Redesigning an antibody Fv against a bacterial MoaD/ThiS family protein

The starting design was an antibody Fv that held the C-terminal tail of its target, a bacterial MoaD/ThiS family protein, between its VH and VL domains. All structures here were predicted by computer, and the outcomes came from scoring their interfaces, with nothing measured.

Target sequence: MTGVKIKVKFFAYFREVFGAREKELVVEKGATLAELFKKIIETPQQEKELLAGGQLKLQVVIMINGSVVPAEALESRRLEDHSVVAIFPMMGGG

Starting design: VH: QVQLVQSGAEVKKPGSSVKVSCKASGGSFDLSLIHWVRQAPGQGLEWIGRILQVKGLINYNQKFKGRATITADKSTSTAYMELSSLRSEDTAVYYCAREDLESDEDEPYWGQGTLVTVSS VL: QIQLTQSPSSLSASVGDRVTITCSASSSVRLLYWYQQKPGKAPKAWIYYGSRLISGVPSRFSGSGSGTDYTLTISSLQPEDFATYYCQQANDLPYTFGGGTKVEIK

In silico complex, binder last:
Amino acid sequence: MTGVKIKVKFFAYFREVFGAREKELVVEKGATLAELFKKIIETPQQEKELLAGGQLKLQVVIMINGSVVPAEALESRRLEDHSVVAIFPMMGGG
Amino acid sequence: QVQLVQSGAEVKKPGSSVKVSCKASGGSFDLSLIHWVRQAPGQGLEWIGRILQVKGLINYNQKFKGRATITADKSTSTAYMELSSLRSEDTAVYYCAREDLESDEDEPYWGQGTLVTVSS
Amino acid sequence: QIQLTQSPSSLSASVGDRVTITCSASSSVRLLYWYQQKPGKAPKAWIYYGSRLISGVPSRFSGSGSGTDYTLTISSLQPEDFATYYCQQANDLPYTFGGGTKVEIK
């Protein structure tokens, strides 16, 4: 295997921003969450919704295989084959 | 089905505090964004603040900063809003509204409301 | 903070009429919601992201617009549509609501 399979799931307004409920990607073995995000961002709008100053916005929630990932782990957390990465904005009506 | 049940109506004196509860059922409480909104009699809606359960992240409308305290208890799936230093202008129906971030639609569900009357 | 101005503040119309309600924002928004509220009841979510109907909302309702100008339209008013309609933005904190539009049936 030249890489690992990752499923990215988009929730709430991110479904509008990315135009999909999920995407499957292949990344290099040992890739970080930060490297995954570089692959999924394709437009300036998508970048603006996820990043501020090159770092994830505080109000973005990330889960890997059902567990919330703290912001400080983004550059060090390595992805395993068949991981599910869920991405949520802390934005909603009410 | 998502439901929100709020605590009962309260009559309070100026200068006191009130704590309103909002018990949620259905959906993922951890990924619920819970808002507090009030409506004075015959008036429009005013946003007080919100809490994201899974991270305990809270934001307040600046108007209520220092008087409002929003909390949640994951074990009982209950959110709370406490408003201190009450004055007659705080007489309103207080609503909680819940957005489940995992749902297919961005559909906030509202509790039934809690009337808080502040009078001498 | 982003101000939302609804127009008109109230209206009266006959069953079958086309009704249009506007919501004007002081700066551009993309998370724009509409709520229906009947007397003595909590608001109900009606439209999200400016144009998406909540499941179960009758197809005679529609939402349109973008940026600063949004509309809610009822293509053929029914007796059960008597209510107050509120817009809300969830783009910037604090979240804000429009002043409401009361729709009365003649």

Residues are numbered sequentially along each chain. Antibody residues carry the label VH or VL, and unlabelled residues belong to the target.

The tail ran from Met90 and Met91 through Gly92, Gly93 and Gly94. Leucines from both domains met the methionines, while VH His35, VH Arg50, VL Tyr33, VL Tyr35 and VL Gln88 hydrogen-bonded to the tail's backbone. On the body of the target, the third VH loop lay against Phe11 and Phe88 and reached Arg15 and Arg21, and VL engaged Tyr13, Glu16 and Glu49. Each mutant was made from the current lead, the best design up to that point, and compared with it.

The first mutant combined VH H35S with VL Y33T and scored below the starting design. VH His35 and VL Tyr33 had both rested against the terminal glycines and hydrogen-bonded to the Gly93 backbone. The serine touched only Gly94, and the threonine made no lasting contact. The shorter side chains probably left the tail less enclosed, although their separate effects could not be told apart.

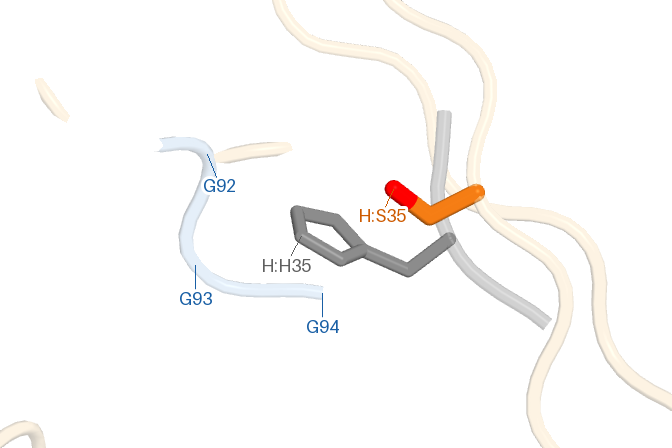
VH H35S is shown beside target Gly92, Gly93 and Gly94, with the old side chain gray, the new one orange and target residues blue. Throughout, dashed lines are the polar contacts of just the one model drawn; the description keeps to bonds found in a majority of the models.

With VH E102D, computed binding went down. Aspartate lay against Phe11 and Phe88 just as glutamate had, so the contacts did not explain the loss. The extra methylene of glutamate may have fitted the two rings better.

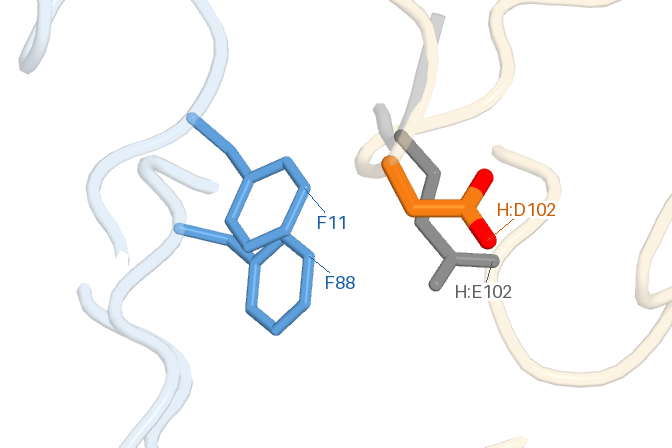
VH E102D is shown with target Phe11 and Phe88.

Pairing VH E99Q with VL N91D gave higher predicted affinity, and this mutant became the current lead. VH Glu99 had only grazed Gly92 and Gly93, whereas glutamine settled against Gly92. VL Asn91 had brushed Met91, and aspartate kept no steady contact. A neutral amide may suit the tail's backbone carbonyls better than a carboxylate does, but neither replacement was tested alone.

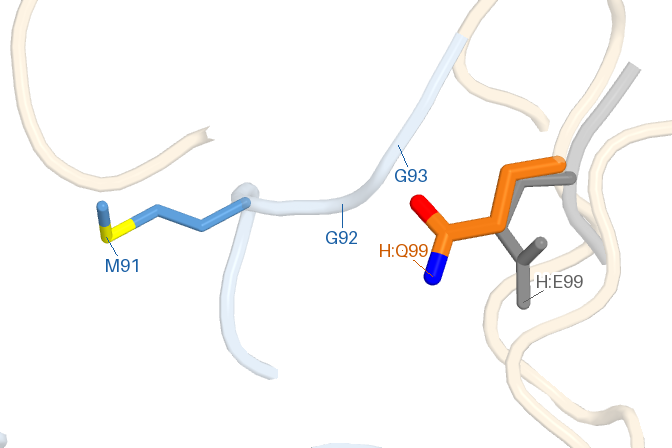
VH E99Q is shown near target Met91, Gly92 and Gly93.

A mutant carrying VH D104E and VL R30I scored below the current lead. VH Asp104 had formed salt bridges with Arg15 and Arg21, and glutamate kept only the latter, along with a backbone hydrogen bond to Arg15. Isoleucine preserved the contact of VL Arg30 with Tyr13 but could not replace its salt bridge to Glu49. Either lost charge pair could have contributed.

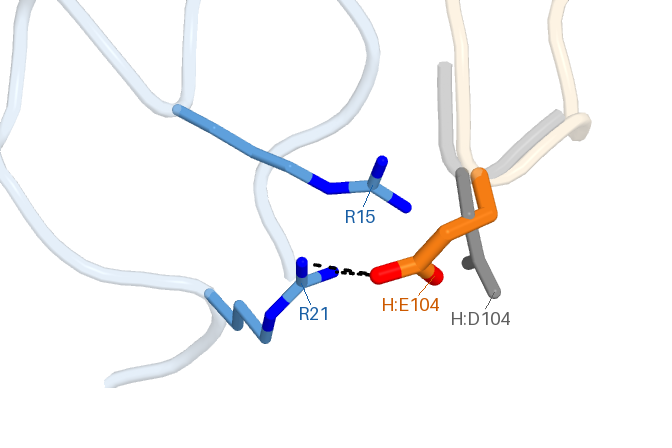
VH D104E is shown with target Arg15 and Arg21.

VL R30K left computed binding about the same and was not kept. Like arginine, lysine lay against Tyr13 and paired with Glu49. A long side chain with a positive tip seemed sufficient here.

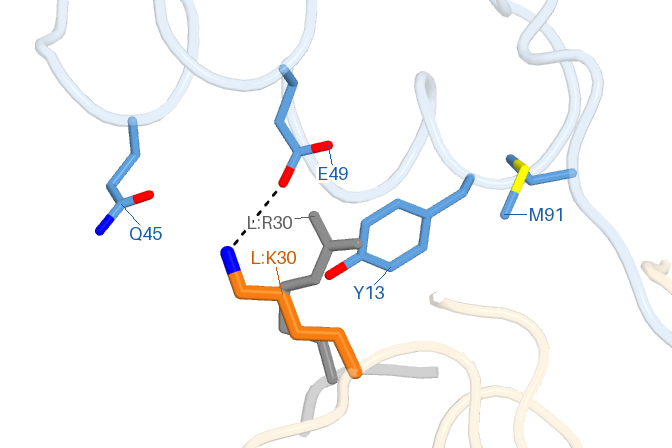
VL R30K is shown among target Tyr13, Gln45, Glu49 and Met91.

Predicted affinity was lower with VL Q88H. Histidine retained glutamine's hydrogen bond to the Gly94 backbone and also touched Gly93. However, VH His35 lost its bond to Gly93, VH Ala97 lost contact with Gly94, and VH Leu31 left Phe88. The rigid ring may have disturbed the seating of the tail's tip.

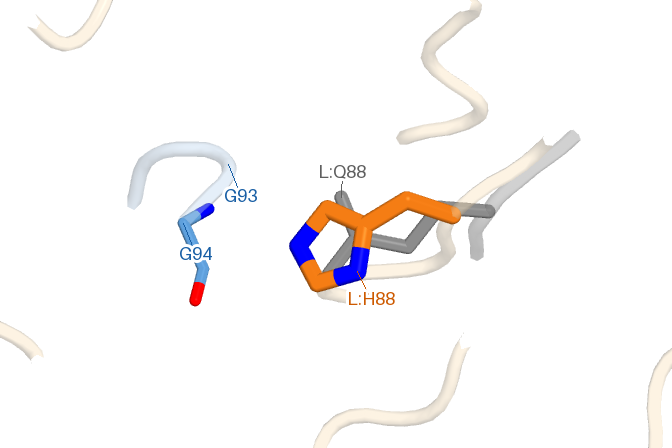
VL Q88H is shown beside target Gly93 and Gly94.

The replacement VH K55N raised computed binding and was carried forward. In the current lead, lysine had touched Val61 and hydrogen-bonded to the backbones of Leu58 and Val60, while asparagine only skimmed Val61 and Met90. Elsewhere, VH His35 gained a bond to the Gly92 backbone, VL Arg30 packed against Glu49, VH Glu102 traded Phe88 for Phe11, and VH Asp104 lost its backbone bond to Arg15. The local contacts did not explain the gain, which may have come from this wider adjustment.

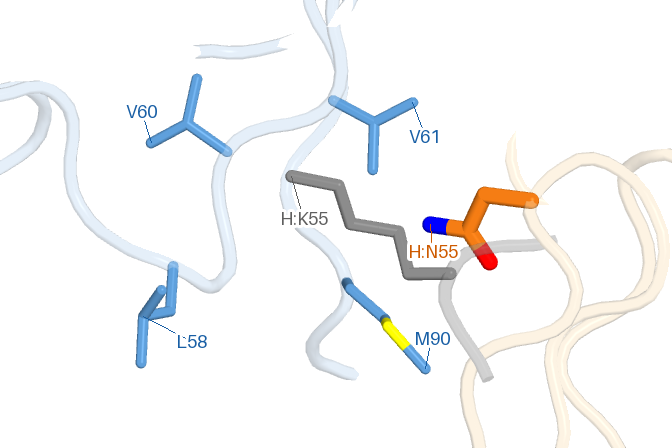
VH K55N is shown with target Leu58, Val60, Val61 and Met90.

VL A90F scored far below the current lead. Alanine had made only glancing contact with Met91 and Gly92, whereas phenylalanine pressed against Met91 and its backbone bonded to that of Gly92. Other polar contacts appeared too, but VH Leu31 lost Phe88, VH Leu33 lost Met91, and VH His35 lost its bond to Gly92. The ring was probably too bulky for the space around the tail.

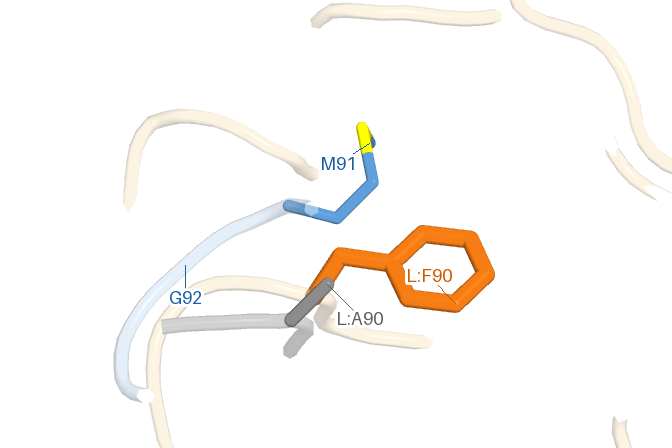
VL A90F is shown next to target Met91 and Gly92.

With VL Y95D, predicted affinity was essentially unchanged, so tyrosine stayed. It had lightly touched Met90, Met91 and Gly92, and aspartate was similarly marginal near Gly92 and Gly94. VH His35 gained a bond to Gly94 and VH Glu102 regained Phe88, while VL Arg30 lost its packing against Glu49. These shifts may have balanced out.

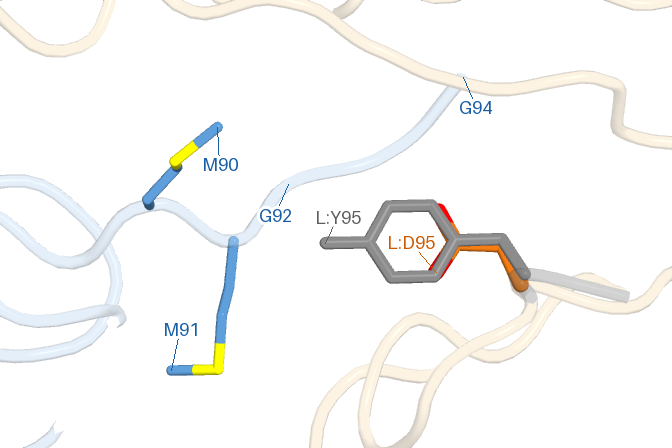
VL Y95D is shown with target Met90, Met91, Gly92 and Gly94.

The VH L57M mutant scored about level with the current lead and was set aside. Both side chains rested on Met90, suggesting that either hydrophobic residue could serve.

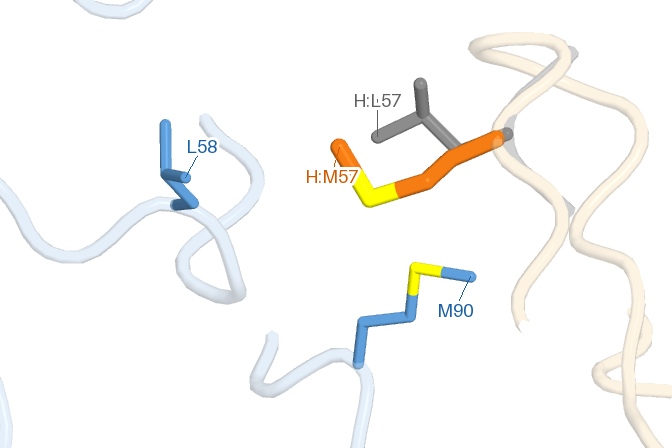
VH L57M is shown near target Leu58 and Met90.

With VL Y95M, computed binding went down sharply. Of tyrosine's light contacts, methionine kept only Gly92. VL Ala90 gained a backbone bond to Gly92, but VH His35 lost its bonds to both Gly92 and Gly93, and VH Leu33 lost Met91. Because aspartate had been tolerated, loss of the aromatic ring could not alone explain the drop. Methionine more likely shifted the tail unfavorably.

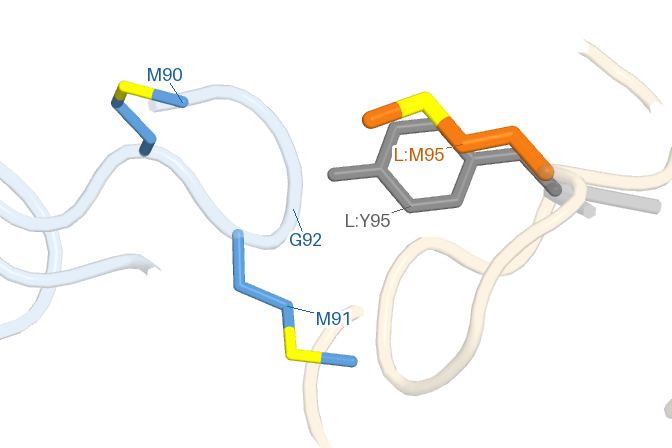
VL Y95M is shown beside target Met90, Met91 and Gly92.

VH D106G gave much lower predicted affinity. Aspartate had only brushed Met91, Gly92 and Gly93, and glycine made no stable contact. Other residues of the same loop gained interactions, while VH Leu31, VH Leu33 and VH His35 each lost one. The aspartate may have helped shape a loop that glycine made too flexible, so faint contact was no guarantee that a position was free to change.

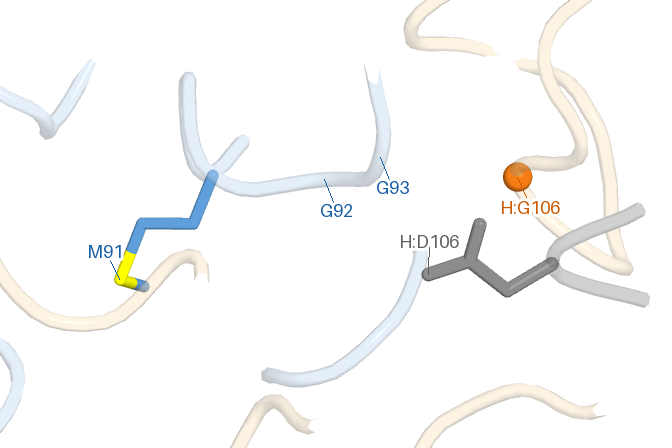
VH D106G is shown with target Met91, Gly92 and Gly93.

Tried alone, VH D104E made little difference to computed binding and was not adopted. Both acids formed a salt bridge with Arg21, and nearby VH Glu102 gained contacts with Arg15 and Phe88. This pointed to VL R30I as the likelier cause of the earlier double mutant's decline, though the current lead had changed in between.

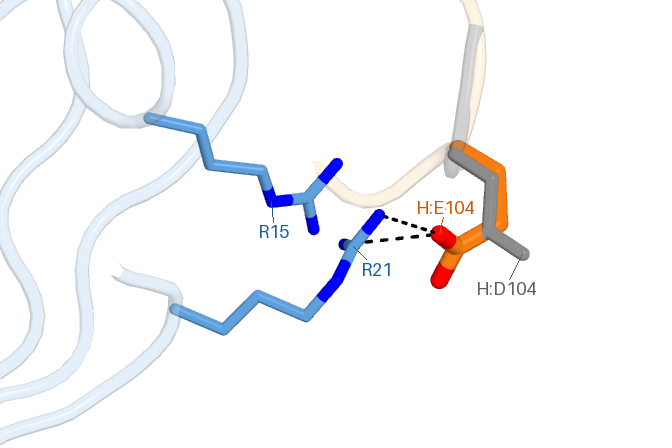
VH D104E is shown beside target Arg15 and Arg21.

After the replacement VH L33K, predicted affinity was far lower. Leucine, in the first VH loop, had rested against both Met90 and Met91. Lysine hydrogen-bonded to their backbones but packed only against Met90. VH Asp106 gained contact with Ala12 and VL Tyr95 a bond to Gly92, while VH His35 lost its bond to Gly92 and its packing against Gly93, and VH Leu31 left Phe88. Burying a positive charge beside the two hydrophobic methionines probably cost more than the new hydrogen bonds returned.

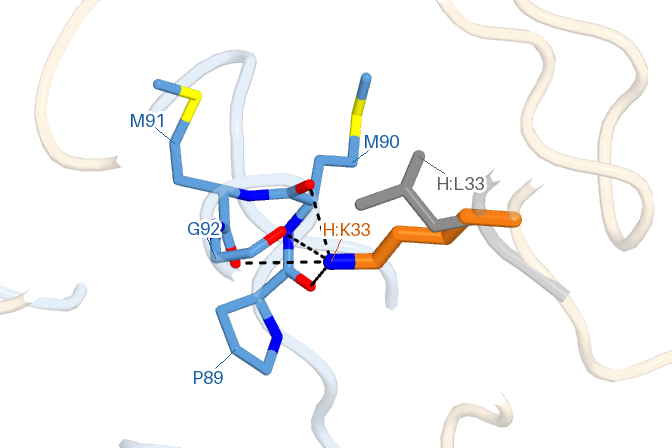
VH L33K is shown with target Pro89, Met90, Met91 and Gly92.

The combination of VH S103W and VL R30V scored far below the current lead. VH Ser103 had made a backbone hydrogen bond to Arg15, and VL Arg30 had engaged Tyr13 and Glu49. The mutant could not be placed reliably on the target, so its contacts were unknown. Valine cannot form a salt bridge and tryptophan might have crowded the loop, but neither could be singled out.

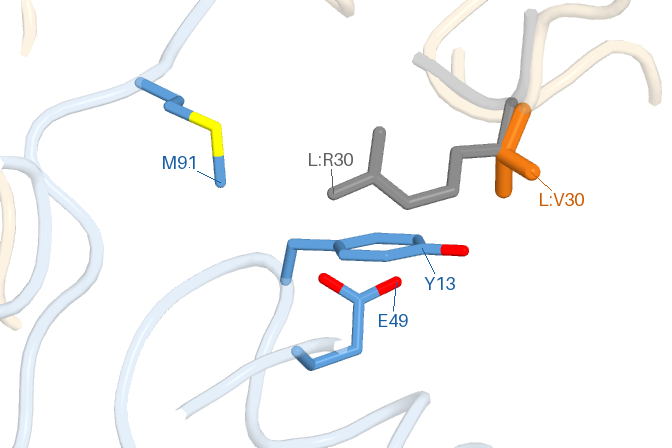
VL R30V is shown with target Tyr13, Glu49 and Met91, with the mutant superimposed on the current lead's pose.

With VH L52A, computed binding went up, and the mutant became the current lead. Leucine had packed against Met90, which alanine scarcely reached. VH Gln99 now hydrogen-bonded to the Met90 backbone and touched Gly92, and VH Val54 met Val61. The smaller side chain may have let the target settle more favorably. VH Leu31 lost Phe88, VH Leu33 lost Met91 and VH His35 lost its bond to Gly92, so those same losses were unlikely to explain the earlier large drops by themselves.

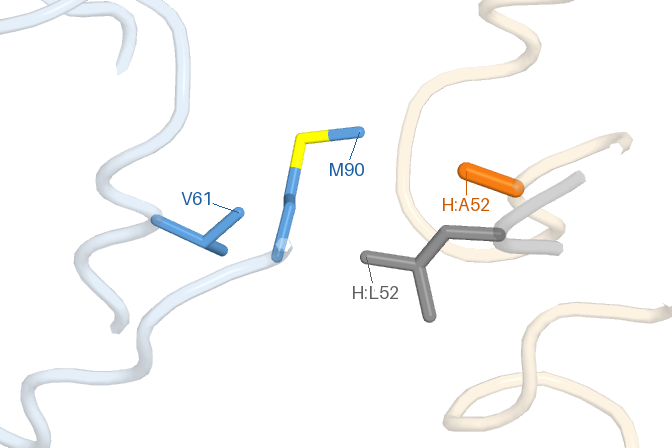
VH L52A is shown with target Val61 and Met90.

VL Y33L left predicted affinity about where it was, and tyrosine was retained. Leucine still touched Gly93 but gave up the hydrogen bond to its backbone and the contact with Gly92. VL Tyr49 also lost Ala12, and VL Tyr95 lost Gly94. In this background, packing against Gly93 appeared to be enough.

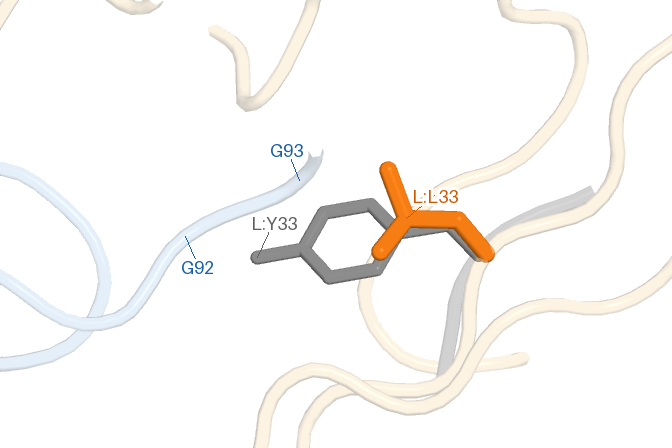
VL Y33L is shown beside target Gly92 and Gly93.

The best design overall was therefore the VH L52A mutant, which also carried VH K55N, VH E99Q and VL N91D. It scored far above the starting design, and its interface was predicted with confidence.

Final design: VH: QVQLVQSGAEVKKPGSSVKVSCKASGGSFDLSLIHWVRQAPGQGLEWIGRIAQVNGLINYNQKFKGRATITADKSTSTAYMELSSLRSEDTAVYYCARQDLESDEDEPYWGQGTLVTVSS VL: QIQLTQSPSSLSASVGDRVTITCSASSSVRLLYWYQQKPGKAPKAWIYYGSRLISGVPSRFSGSGSGTDYTLTISSLQPEDFATYYCQQADDLPYTFGGGTKVEIK

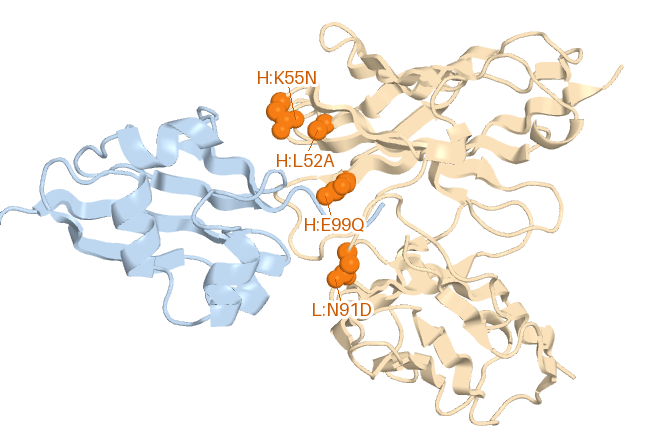
The final complex is shown with the target pale blue, the Fv pale orange and side chains that differ from the start as orange spheres.

Against this target, the predictions favored a close but uncrowded pocket for the tail. Glycine offers only backbone, and in the final model VL Tyr95 hydrogen-bonded to Gly92, VH Asp106 and VL Tyr33 to Gly93, and VL Tyr35 and VL Gln88 to Gly94. VH His35 and VH Pro108 enclosed the tip. VH Arg50 and VH Gln99 held the Met90 backbone, while VH Leu33, VL Leu31 and VL Leu93 gave the two methionines hydrophobic partners.

Around that pocket, the predictions favored a long positive side chain at VL 30 for Tyr13 and Glu49, either acid at VH 104 for the target's arginines, and glutamate over aspartate at VH 102 for Phe11 and Phe88. They also preferred the smaller alanine at VH 52 and asparagine at VH 55, and VH Gln99 together with VL Asp91. They argued against a bulky ring at VL 90, histidine at VL 88, methionine at VL 95, glycine at VH 106, lysine at VH 33, and shortening VH 35 and VL 33 together. Added contacts alone were a poor guide to predicted affinity, which seemed to depend more on how the whole tail was seated.